# Side-chain chemistry at an antibody interface with a Micrococcales transcriptional regulator

The site on this Micrococcales transcriptional regulator posed a problem of mixed chemistry. Leucine-rich helices lay beside an acidic loop and scattered arginines, so an antibody Fv had to cover greasy surface while accommodating charges of both signs. All structures and binding outcomes here were predicted by computation, and none came from measurement.

Target: MSAELDPVIHSPVRLRLLGLLTSVDSLEFGLARDELGVSDSTLSQASAALEQAGYVKPTKRRVGRSTRAWLAITDDGLLALRAYVAAIHEITGL

Starting Fv: VH: EVQLQQSGTVLARPGASVKMSCEASGYSFILFLIHWLKKRPGQGLEWIGTIDTMDGKTSYNQRFKGKAKLTAVTSTSTAYMELSSLTNEDSAVYYCTRSKLLTPGSPSFYYWGQGTTLTVSS VL: DIQMTQTTSSLSASLGDRVTISCRASQDISNYLTWYQQKPDGTVKLLIYYASRLRSGVPSRFSGSGSGTDYSLTISNLEQEDVANYFCQQSYSAPPTFGGGTKLEIK

Predicted complex (target, then binder):
Amino acid sequence: MSAELDPVIHSPVRLRLLGLLTSVDSLEFGLARDELGVSDSTLSQASAALEQAGYVKPTKRRVGRSTRAWLAITDDGLLALRAYVAAIHEITGL
Amino acid sequence: EVQLQQSGTVLARPGASVKMSCEASGYSFILFLIHWLKKRPGQGLEWIGTIDTMDGKTSYNQRFKGKAKLTAVTSTSTAYMELSSLTNEDSAVYYCTRSKLLTPGSPSFYYWGQGTTLTVSS
Amino acid sequence: DIQMTQTTSSLSASLGDRVTISCRASQDISNYLTWYQQKPDGTVKLLIYYASRLRSGVPSRFSGSGSGTDYSLTISNLEQEDVANYFCQQSYSAPPTFGGGTKLEIK
């Protein structure tokens, strides 16, 4: 069974979030939301699904009086994303 | 702790070749790309090329095709750059860095080797 | 390729000063701008990503600003340890390209 698309990654928001996280060590939740152009709830649902799969790791950090969340792609997430891209290439012939 | 340890200072004559190393530790070597950069005094860094350590595929800046050759050995988590037909223009500090994937843009470089100084003199 | 220009090659300032280092891109890079510090011993650290976001562990006296083609790095309350070469990089498109750097010295 080759060329299967990981259903956790195969979502416009989740795929775009993973791609964004490959550019940085970690990314503040608000910046990720703004770059993706989605609502808080949409990003929260996407990140929760990726976290449940072990592909994304959230971290909370204090910034002044408030606590802010950062997102980072995990090693498992990076491996899964590379496999997803390979599957797309096989399916499309690209 | 992520570390990129580069080989020591090199003195070389024009026309020679040199091979320098970048040994990675503290992370899964095959999951990350290794990039090589050139720094000459008074000039901005130049991207030389990139190697995908998982499959050995390389991409090069056109300026460095034929000058640089990138390889990697996964069993020792070490990337290599060979520079050939050395001239005075090759005298520089060379850095290795890593990134996760090549996206449509360029990565930001969070982890750097300490640099390898190459001096080419007659 | 996108050209990155830092017109000031060296800058001299006193302890406690506020200094600003400029970087200009040859086209709009939409805040995909990274700042690095290169210490005299050659070591390089990333300071700022996305034009204004501090990397974890970087002192808050460092800040970044700008948009479009024009970007700046500001160092407040200058300390001796800030003696370094500061250079920018665009992360907007391949290949990555870098400014020529601005060397900061304490007088």
């Amino acid at each position: 069974m080759s060329a299967e698309l990981d259903p956790v990654i195969h979502s416009p928001v989740r795929l775009r979030l993973l791609g964004l996280l490959t550019s940085v060590d970690s990314l503040e939740f608000g910046l990720a939301r703004d770059e993706l152009g989605v609502s808080d709830s949409t990003l929260s649902q996407a990140s929760a699904a990726l976290e449940q799969a072990g592909y994304v790791k959230p971290t909370k950090r204090r910034v002044g009086r408030s606590t802010r969340a950062w997102l980072a792609i995990t090693d498992d997430g990076l491996l899964a994303l590379r496999a997803y891209v390979a599957a797309i290439h096989e399916i499309t012939g690209l | 702790e992520v570390q990129l340890q580069q080989s020591g200072t090199v003195l070389a004559r024009p026309g020679a070749s040199v091979k320098m190393s970048c040994e990675a530790s503290g992370y899964s070597f095959i999951l990350f790309l290794i990039h090589w950069l050139k720094k000459r005094p008074g000039q901005g860094l130049e991207w030389i090329g990139t190697i995908d350590t998982m499959d050995g595929k390389t991409s090069y800046n056109q300026r460095f095709k034929g000058k640089a050759k990138l390889t990697a050995v996964t069993s020792t988590s070490t990337a290599y750059m060979e520079l050939s037909s050395l001239t005075n223009e090759d005298s520089a500090v060379y850095y290795c860095t890593r990134s996760k994937l090549l996206t449509p843009g360029s990565p930001s470089f969070y982890y750097w080797g300490q640099g390898t100084t190459l001096t080419v003199s007659s | 390729d996108i050209q990155m220009t830092q017109t000031t090659s060296s800058l001299s300032a006193s302890l406690g000063d506020r200094v600003t280092i400029s970087c200009r891109a040859s086209q709009d890079i939409s805040n995909y701008l990274t700042w690095y510090q290169q210490k005299p011993d050659g070591t390089v650290k990333l300071l700022i990503y996305y034009a204004s976001r501090l990397r974890s562990g970087v002192p808050s006296r460092f800040s970044g600003s700008g948009s479009g083609t024009d970007y700046s790095l500001t160092i407040s309350n200058l300390e001796q340890e800030d003696v370094a070469n500061y250079f920018c990089q665009q992360s907007y498109s391949a290949p990555p390209t870098f400014g020529g750097g601005t060397k900061l010295e304490i007088k």

HC and LC mark the antibody's heavy and light chains, and residues without a prefix belong to the target. Numbering is sequential along each chain. Each variant was compared with the template, the best design up to that point.

## LC A94→L

LC A94, in CDR-L3, had no lasting contact with the target. Leucine was predicted to be tolerated, and the template stayed. It also made no contact, which probably explains the indifference. Elsewhere, LC R55 gained a salt bridge to D25, while HC L101 lost R82 and LC Y32 lost E35.

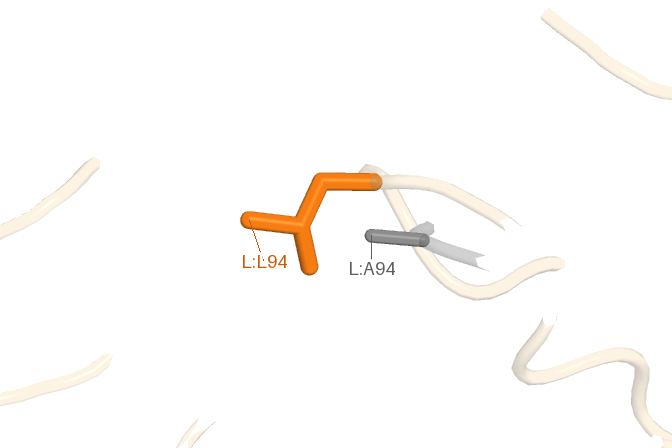
LC A94→L, with no target residue near enough to draw; close-ups show old side chains in gray, new ones in orange and target residues in blue. Here and below, any dashes link polar atoms that lie close in one sampled model; only those that persist from model to model count as bonds in the text.

## LC Y32→D

In CDR-L1, LC Y32 hydrogen-bonded to the helix residue E35. Aspartate was computed to be about neutral and was not kept. The E35 contact disappeared, while LC Y49 came to rest against L27. The hydrogen bond was apparently dispensable in this template.

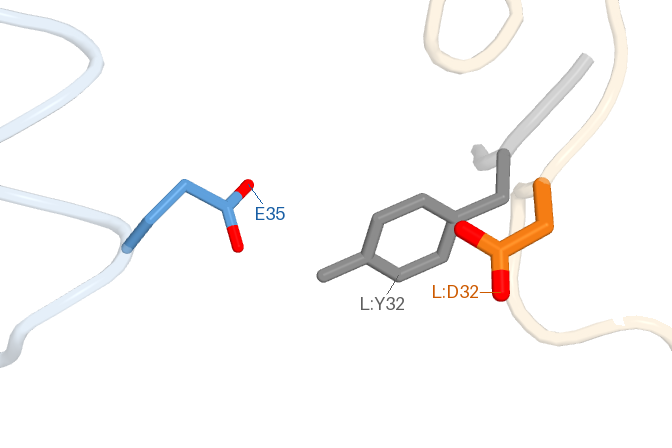
LC Y32→D beside E35.

## HC D52→L

HC D52, in CDR-H2, formed a salt bridge with the helical R82. Leucine was predicted to be severely damaging, and the complex could no longer be modelled reliably. Leucine is similar in size but uncharged, so the likely cause was that R82 lost its counter-charge.

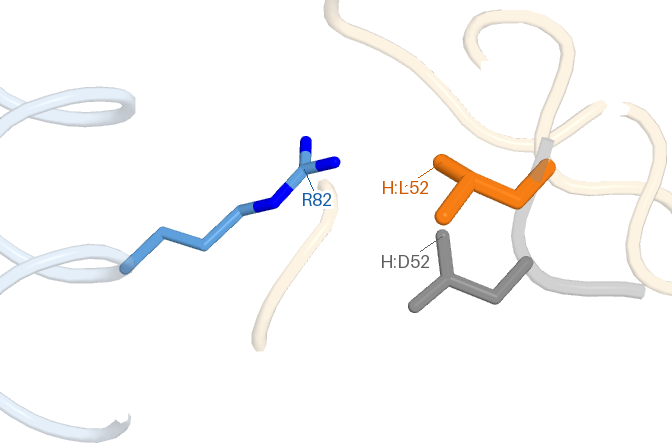
HC D52→L beside R82.

## HC L101→S and HC P104→Y

Both changes fell in CDR-H3, where HC L101 lay against R82 and HC P104 had no steady partner. Together they were predicted to boost binding, and this variant became the template.

HC S101 only grazed L78 and R82, and HC Y104 made no stable contact. However, HC L102 now leaned on R82, HC T103 hydrogen-bonded to the T22 backbone, and HC S28 bonded to D75, although LC Y49 left V24. A smaller side chain and the removal of a rigid proline may have let the loop resettle, but neither change was tested alone.

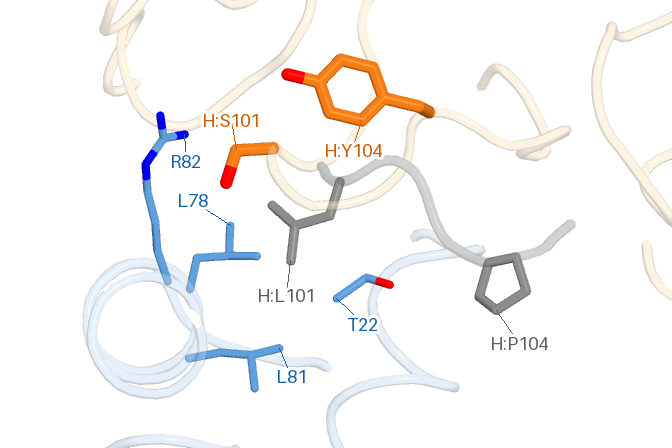
HC L101→S and HC P104→Y with T22, L78, L81 and R82.

## HC M54→F and HC Y110→W

HC M54 in CDR-H2 rested on R82, and HC Y110 in CDR-H3 covered the loop residues V24 and D25. The pair was computed to be strongly unfavorable and was dropped. No dependable binding mode emerged. Either bulkier side chain could have crowded a close fit.

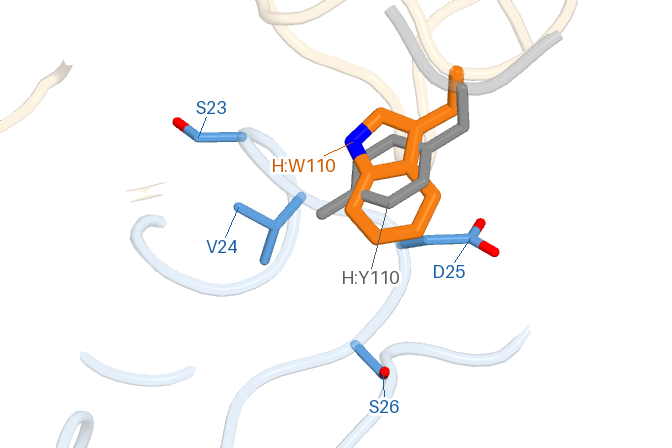
HC Y110→W, laid onto the template's pose, with S23, V24, D25 and S26.

## HC Y111→V and LC Y50→S

HC Y111 of CDR-H3 only brushed D25 in this template, while LC Y50 of CDR-L2 sat against L31. Replacing both was expected to hurt badly, and the Fv's placement became uncertain. The smaller side chains probably left hydrophobic surface uncovered, though the share of each was unknown.

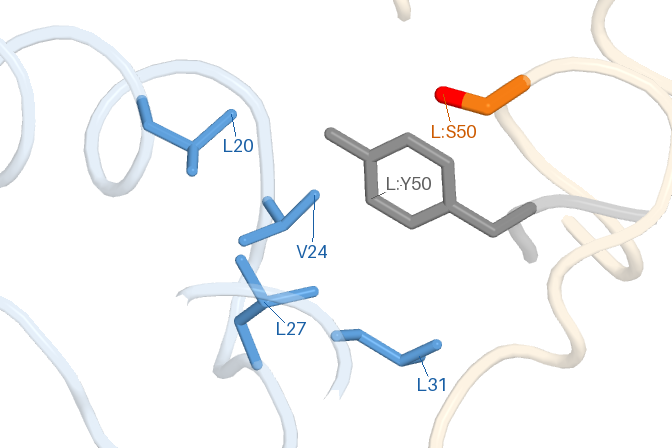
LC Y50→S with L20, V24, L27 and L31.

## HC S28→H and HC S108→Q

HC S28 in CDR-H1 hydrogen-bonded to D75, and HC S108 in CDR-H3 made a backbone-to-backbone bond with S23. Binding was predicted to diminish sharply, with no trustworthy complex. Short-range bonds like these may have left little room for a larger side chain at one or both positions.

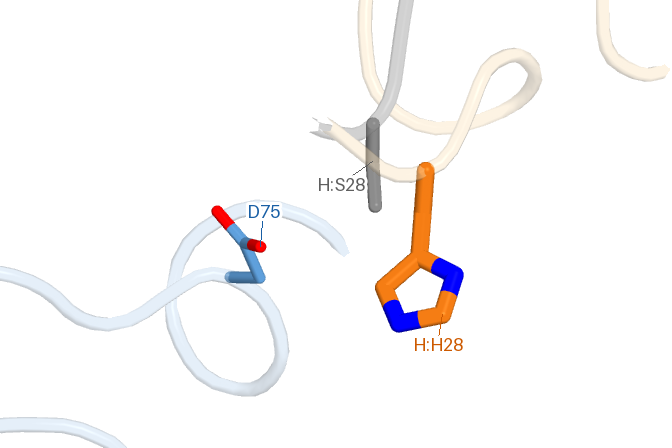
HC S28→H beside D75.

## LC Y32→F and LC Y49→E

LC Y32 bonded to E35, and the framework residue LC Y49 now bonded to the strand residue W70. This combination was predicted to be very damaging and gave no reliable pose. Both hydroxyls were removed. Since the E35 bond had seemed dispensable earlier, placing glutamate near the acidic loop was a plausible cause, though unproven.

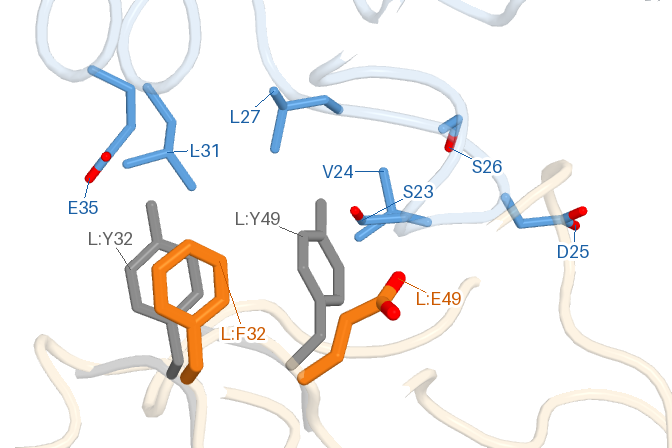
LC Y49→E and LC Y32→F, laid onto the template's pose, with S23 through L27, L31 and E35.

## HC P107→G

HC P107, in CDR-H3, made only glancing contact with S23. Glycine was computed to be highly unfavorable, leaving the binding mode unresolved. So light a contact could hardly explain this. More likely, proline had held the loop in a shape that flexible glycine could not maintain.

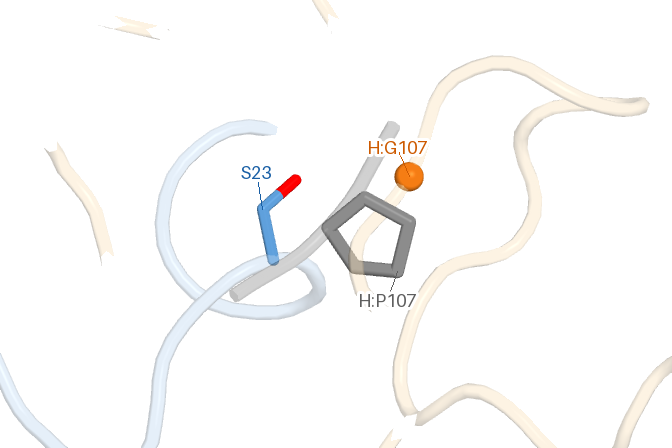
HC P107→G beside S23.

## HC D52→E and HC S101→T

HC D52 was paired with R82, and HC S101 skimmed L78 and R82. These conservative changes were expected to hurt, so the template stood.

HC E52 lost the salt bridge, while HC T101 pressed against R82 and HC Y104 reached L20. HC K100 lost its bond to the D25 backbone, and HC T103 its bond to T22. Glutamate's extra length may have misplaced the charge, or threonine may have shifted CDR-H3.

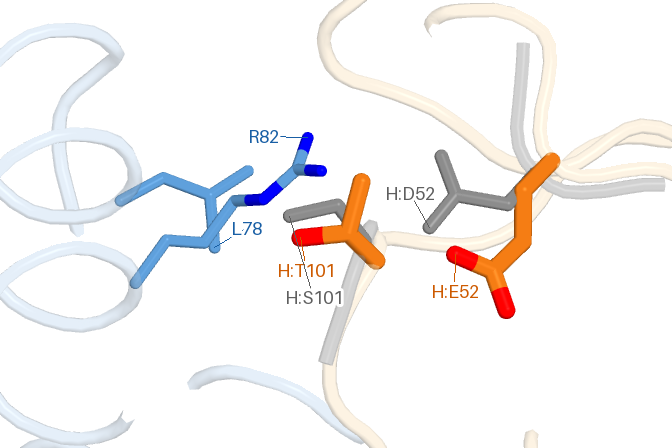
HC S101→T and HC D52→E with L78 and R82.

## HC T103→F

HC T103 of CDR-H3 hydrogen-bonded to the backbone of T22. Phenylalanine was predicted to diminish binding greatly, and no convincing complex formed. A large ring probably could not fit so close to the helix.

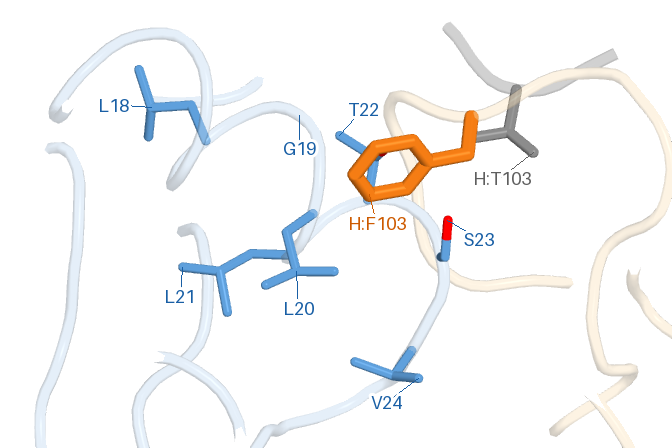
HC T103→F, laid onto the template's pose, with L18 through V24.

## HC F32→Y

HC F32, in CDR-H1, lay against the helical L78. Tyrosine was predicted to be advantageous and was carried forward. It kept the L78 contact and added a hydrogen bond to D75, so the gain likely came from a hydroxyl that reached the acid without sacrificing packing. LC Y49 regained V24, and HC T103 lost its T22 bond, suggesting that bond was not essential.

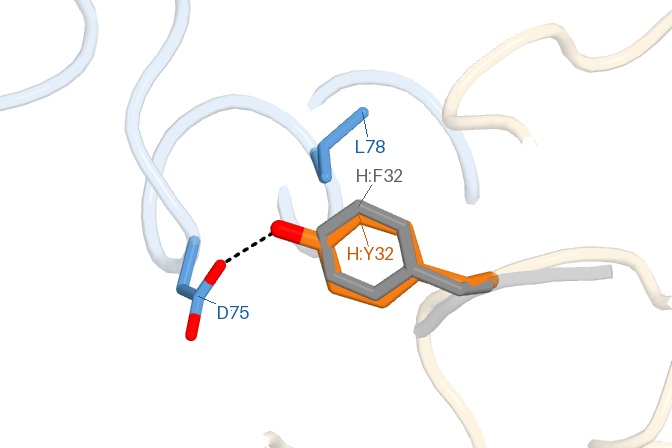
HC F32→Y with D75 and L78.

## HC K100→R

HC K100 of CDR-H3 nestled against T22, I73 and L78 and hydrogen-bonded to the backbone of V24 and D25. Arginine was computed to be strongly unfavorable and was rejected.

It retained those contacts and even added a bond to the L21 backbone, but HC Y32 lost both D75 and L78. The broader guanidinium group may have fitted only at that neighbor's expense.

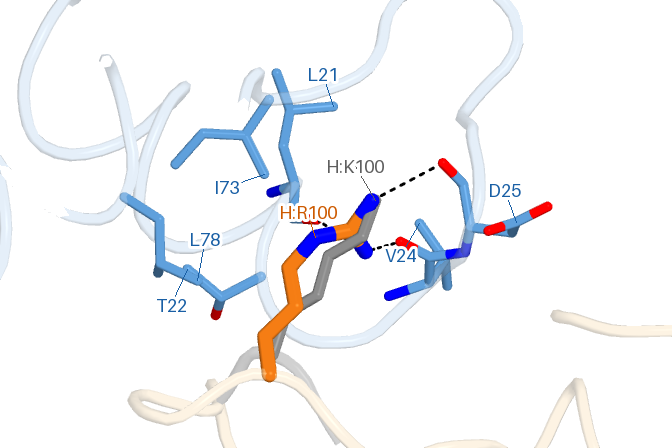
HC K100→R with L21, T22, V24, D25, I73 and L78.

## HC K100→W and LC R53→V

HC K100 held the contacts just described. LC R53, in CDR-L2, formed a salt bridge with E28 and touched L31, while lying near the like-charged R68. This variant was expected to hurt severely and could not be placed with confidence. Tryptophan probably overfilled the lysine's niche, and valine could not pair with E28. Either might have sufficed.

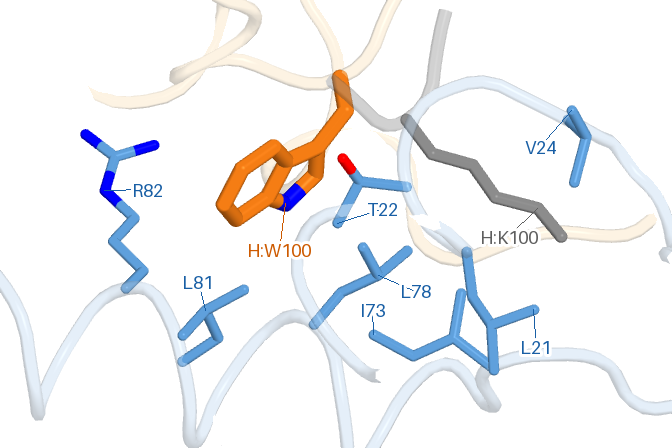
HC K100→W with L21, T22, V24, I73, L78, L81 and R82.

## HC L33→Y and LC R55→F

Neither HC L33 in CDR-H1 nor LC R55 in CDR-L2 steadily touched the target. The prediction for the pair was heavily damaging. HC Y33 met R82 and LC F55 grazed D25, while HC S108 lost its backbone bond to S23. The added rings may have displaced CDR-H3, but the contacts did not fully explain so large a loss.

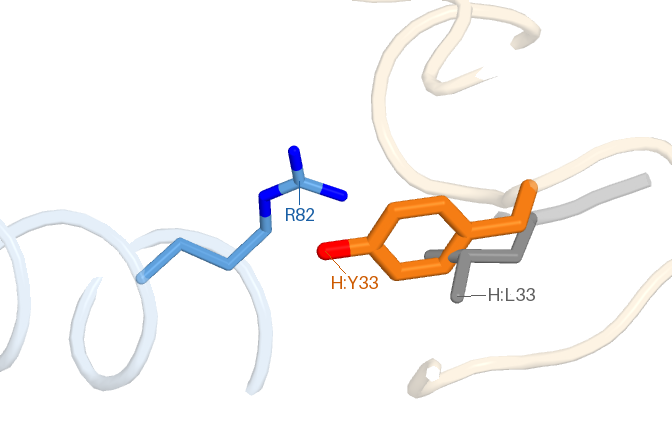
HC L33→Y beside R82.

## LC L54→V

LC L54, in CDR-L2, had no regular target contact. Valine was predicted to be tolerated, leaving the template as it was. It also stayed clear of the target, as might be expected for a mild change away from the interface. LC S56 gained a hydrogen bond to R61, and LC Y49 lost V24.

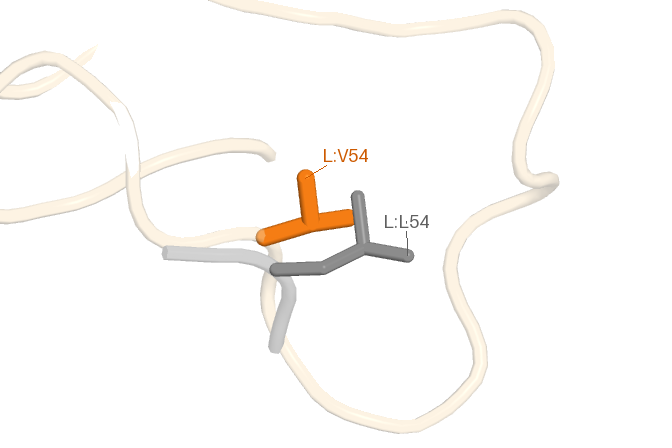
LC L54→V, with no target residue near enough to draw.

## LC Y32→R

LC Y32 still hydrogen-bonded to E35. Arginine was computed to be favorable and was adopted. It formed a salt bridge with E35, while LC Y49 lost V24. A long, positive side chain likely drew more from this glutamate than the dispensable tyrosine bond had.

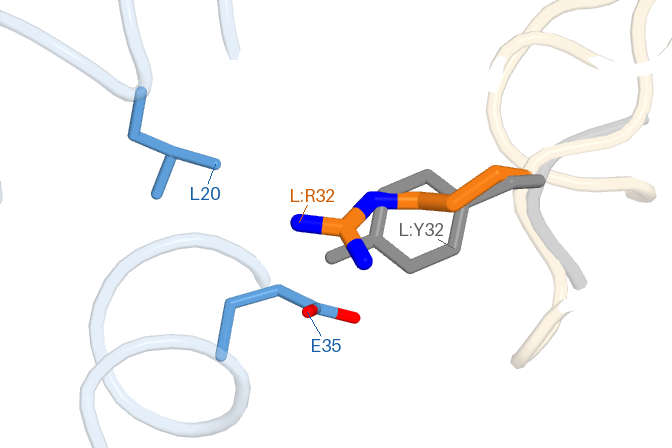
LC Y32→R with L20 and E35.

## The resulting design

The best design carried HC F32→Y, HC L101→S, HC P104→Y and LC Y32→R. It was predicted to bind far better than the starting Fv, with a confidently modelled interface.

Final Fv: VH: EVQLQQSGTVLARPGASVKMSCEASGYSFILYLIHWLKKRPGQGLEWIGTIDTMDGKTSYNQRFKGKAKLTAVTSTSTAYMELSSLTNEDSAVYYCTRSKSLTYGSPSFYYWGQGTTLTVSS VL: DIQMTQTTSSLSASLGDRVTISCRASQDISNRLTWYQQKPDGTVKLLIYYASRLRSGVPSRFSGSGSGTDYSLTISNLEQEDVANYFCQQSYSAPPTFGGGTKLEIK

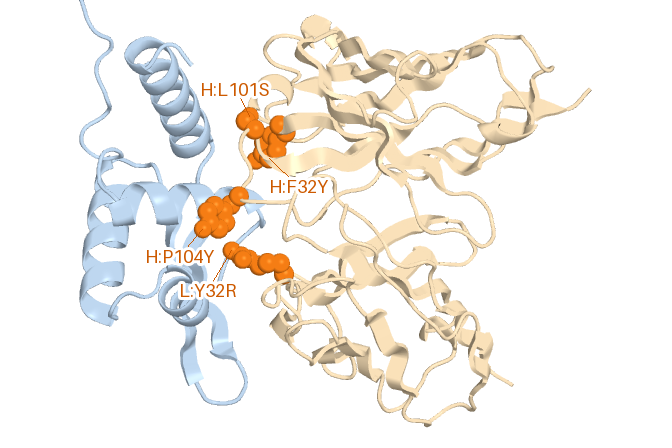
The final complex, with the target in pale blue, the binder in pale orange and side chains differing from the start as orange spheres.

## What the target wanted from a binder

The predictions favored a slender, positive lysine at HC 100, lying against T22, I73 and L78 and bonding to the backbone of L21, V24 and D25. Around R82 they favored a short acid at HC 52, joined in the final model by HC D55, HC M54, HC S101 and HC L102.

The target's acids were best met by hydroxyls and positive charges: HC S28 and HC Y32 at D75, HC Y111 at D25, LC R32 at E35 and LC R53 at E28. Tyrosines covered the nonpolar patches, with HC Y104 over G19 and L20, HC Y110 over V24, and LC Y50 over V24, L27 and L31. Several of these positions were changed only in pairs or not at all, so their individual importance remained uncertain.

The predictions argued against removing the HC 52 charge, enlarging HC 100 or HC 103, and replacing HC P107 with glycine. Paired changes that added bulk or stripped interface tyrosines also fared poorly. The favored changes supplied a complementary polar group or appeared to reseat CDR-H3, whereas extra contacts alone did not ensure better predicted binding.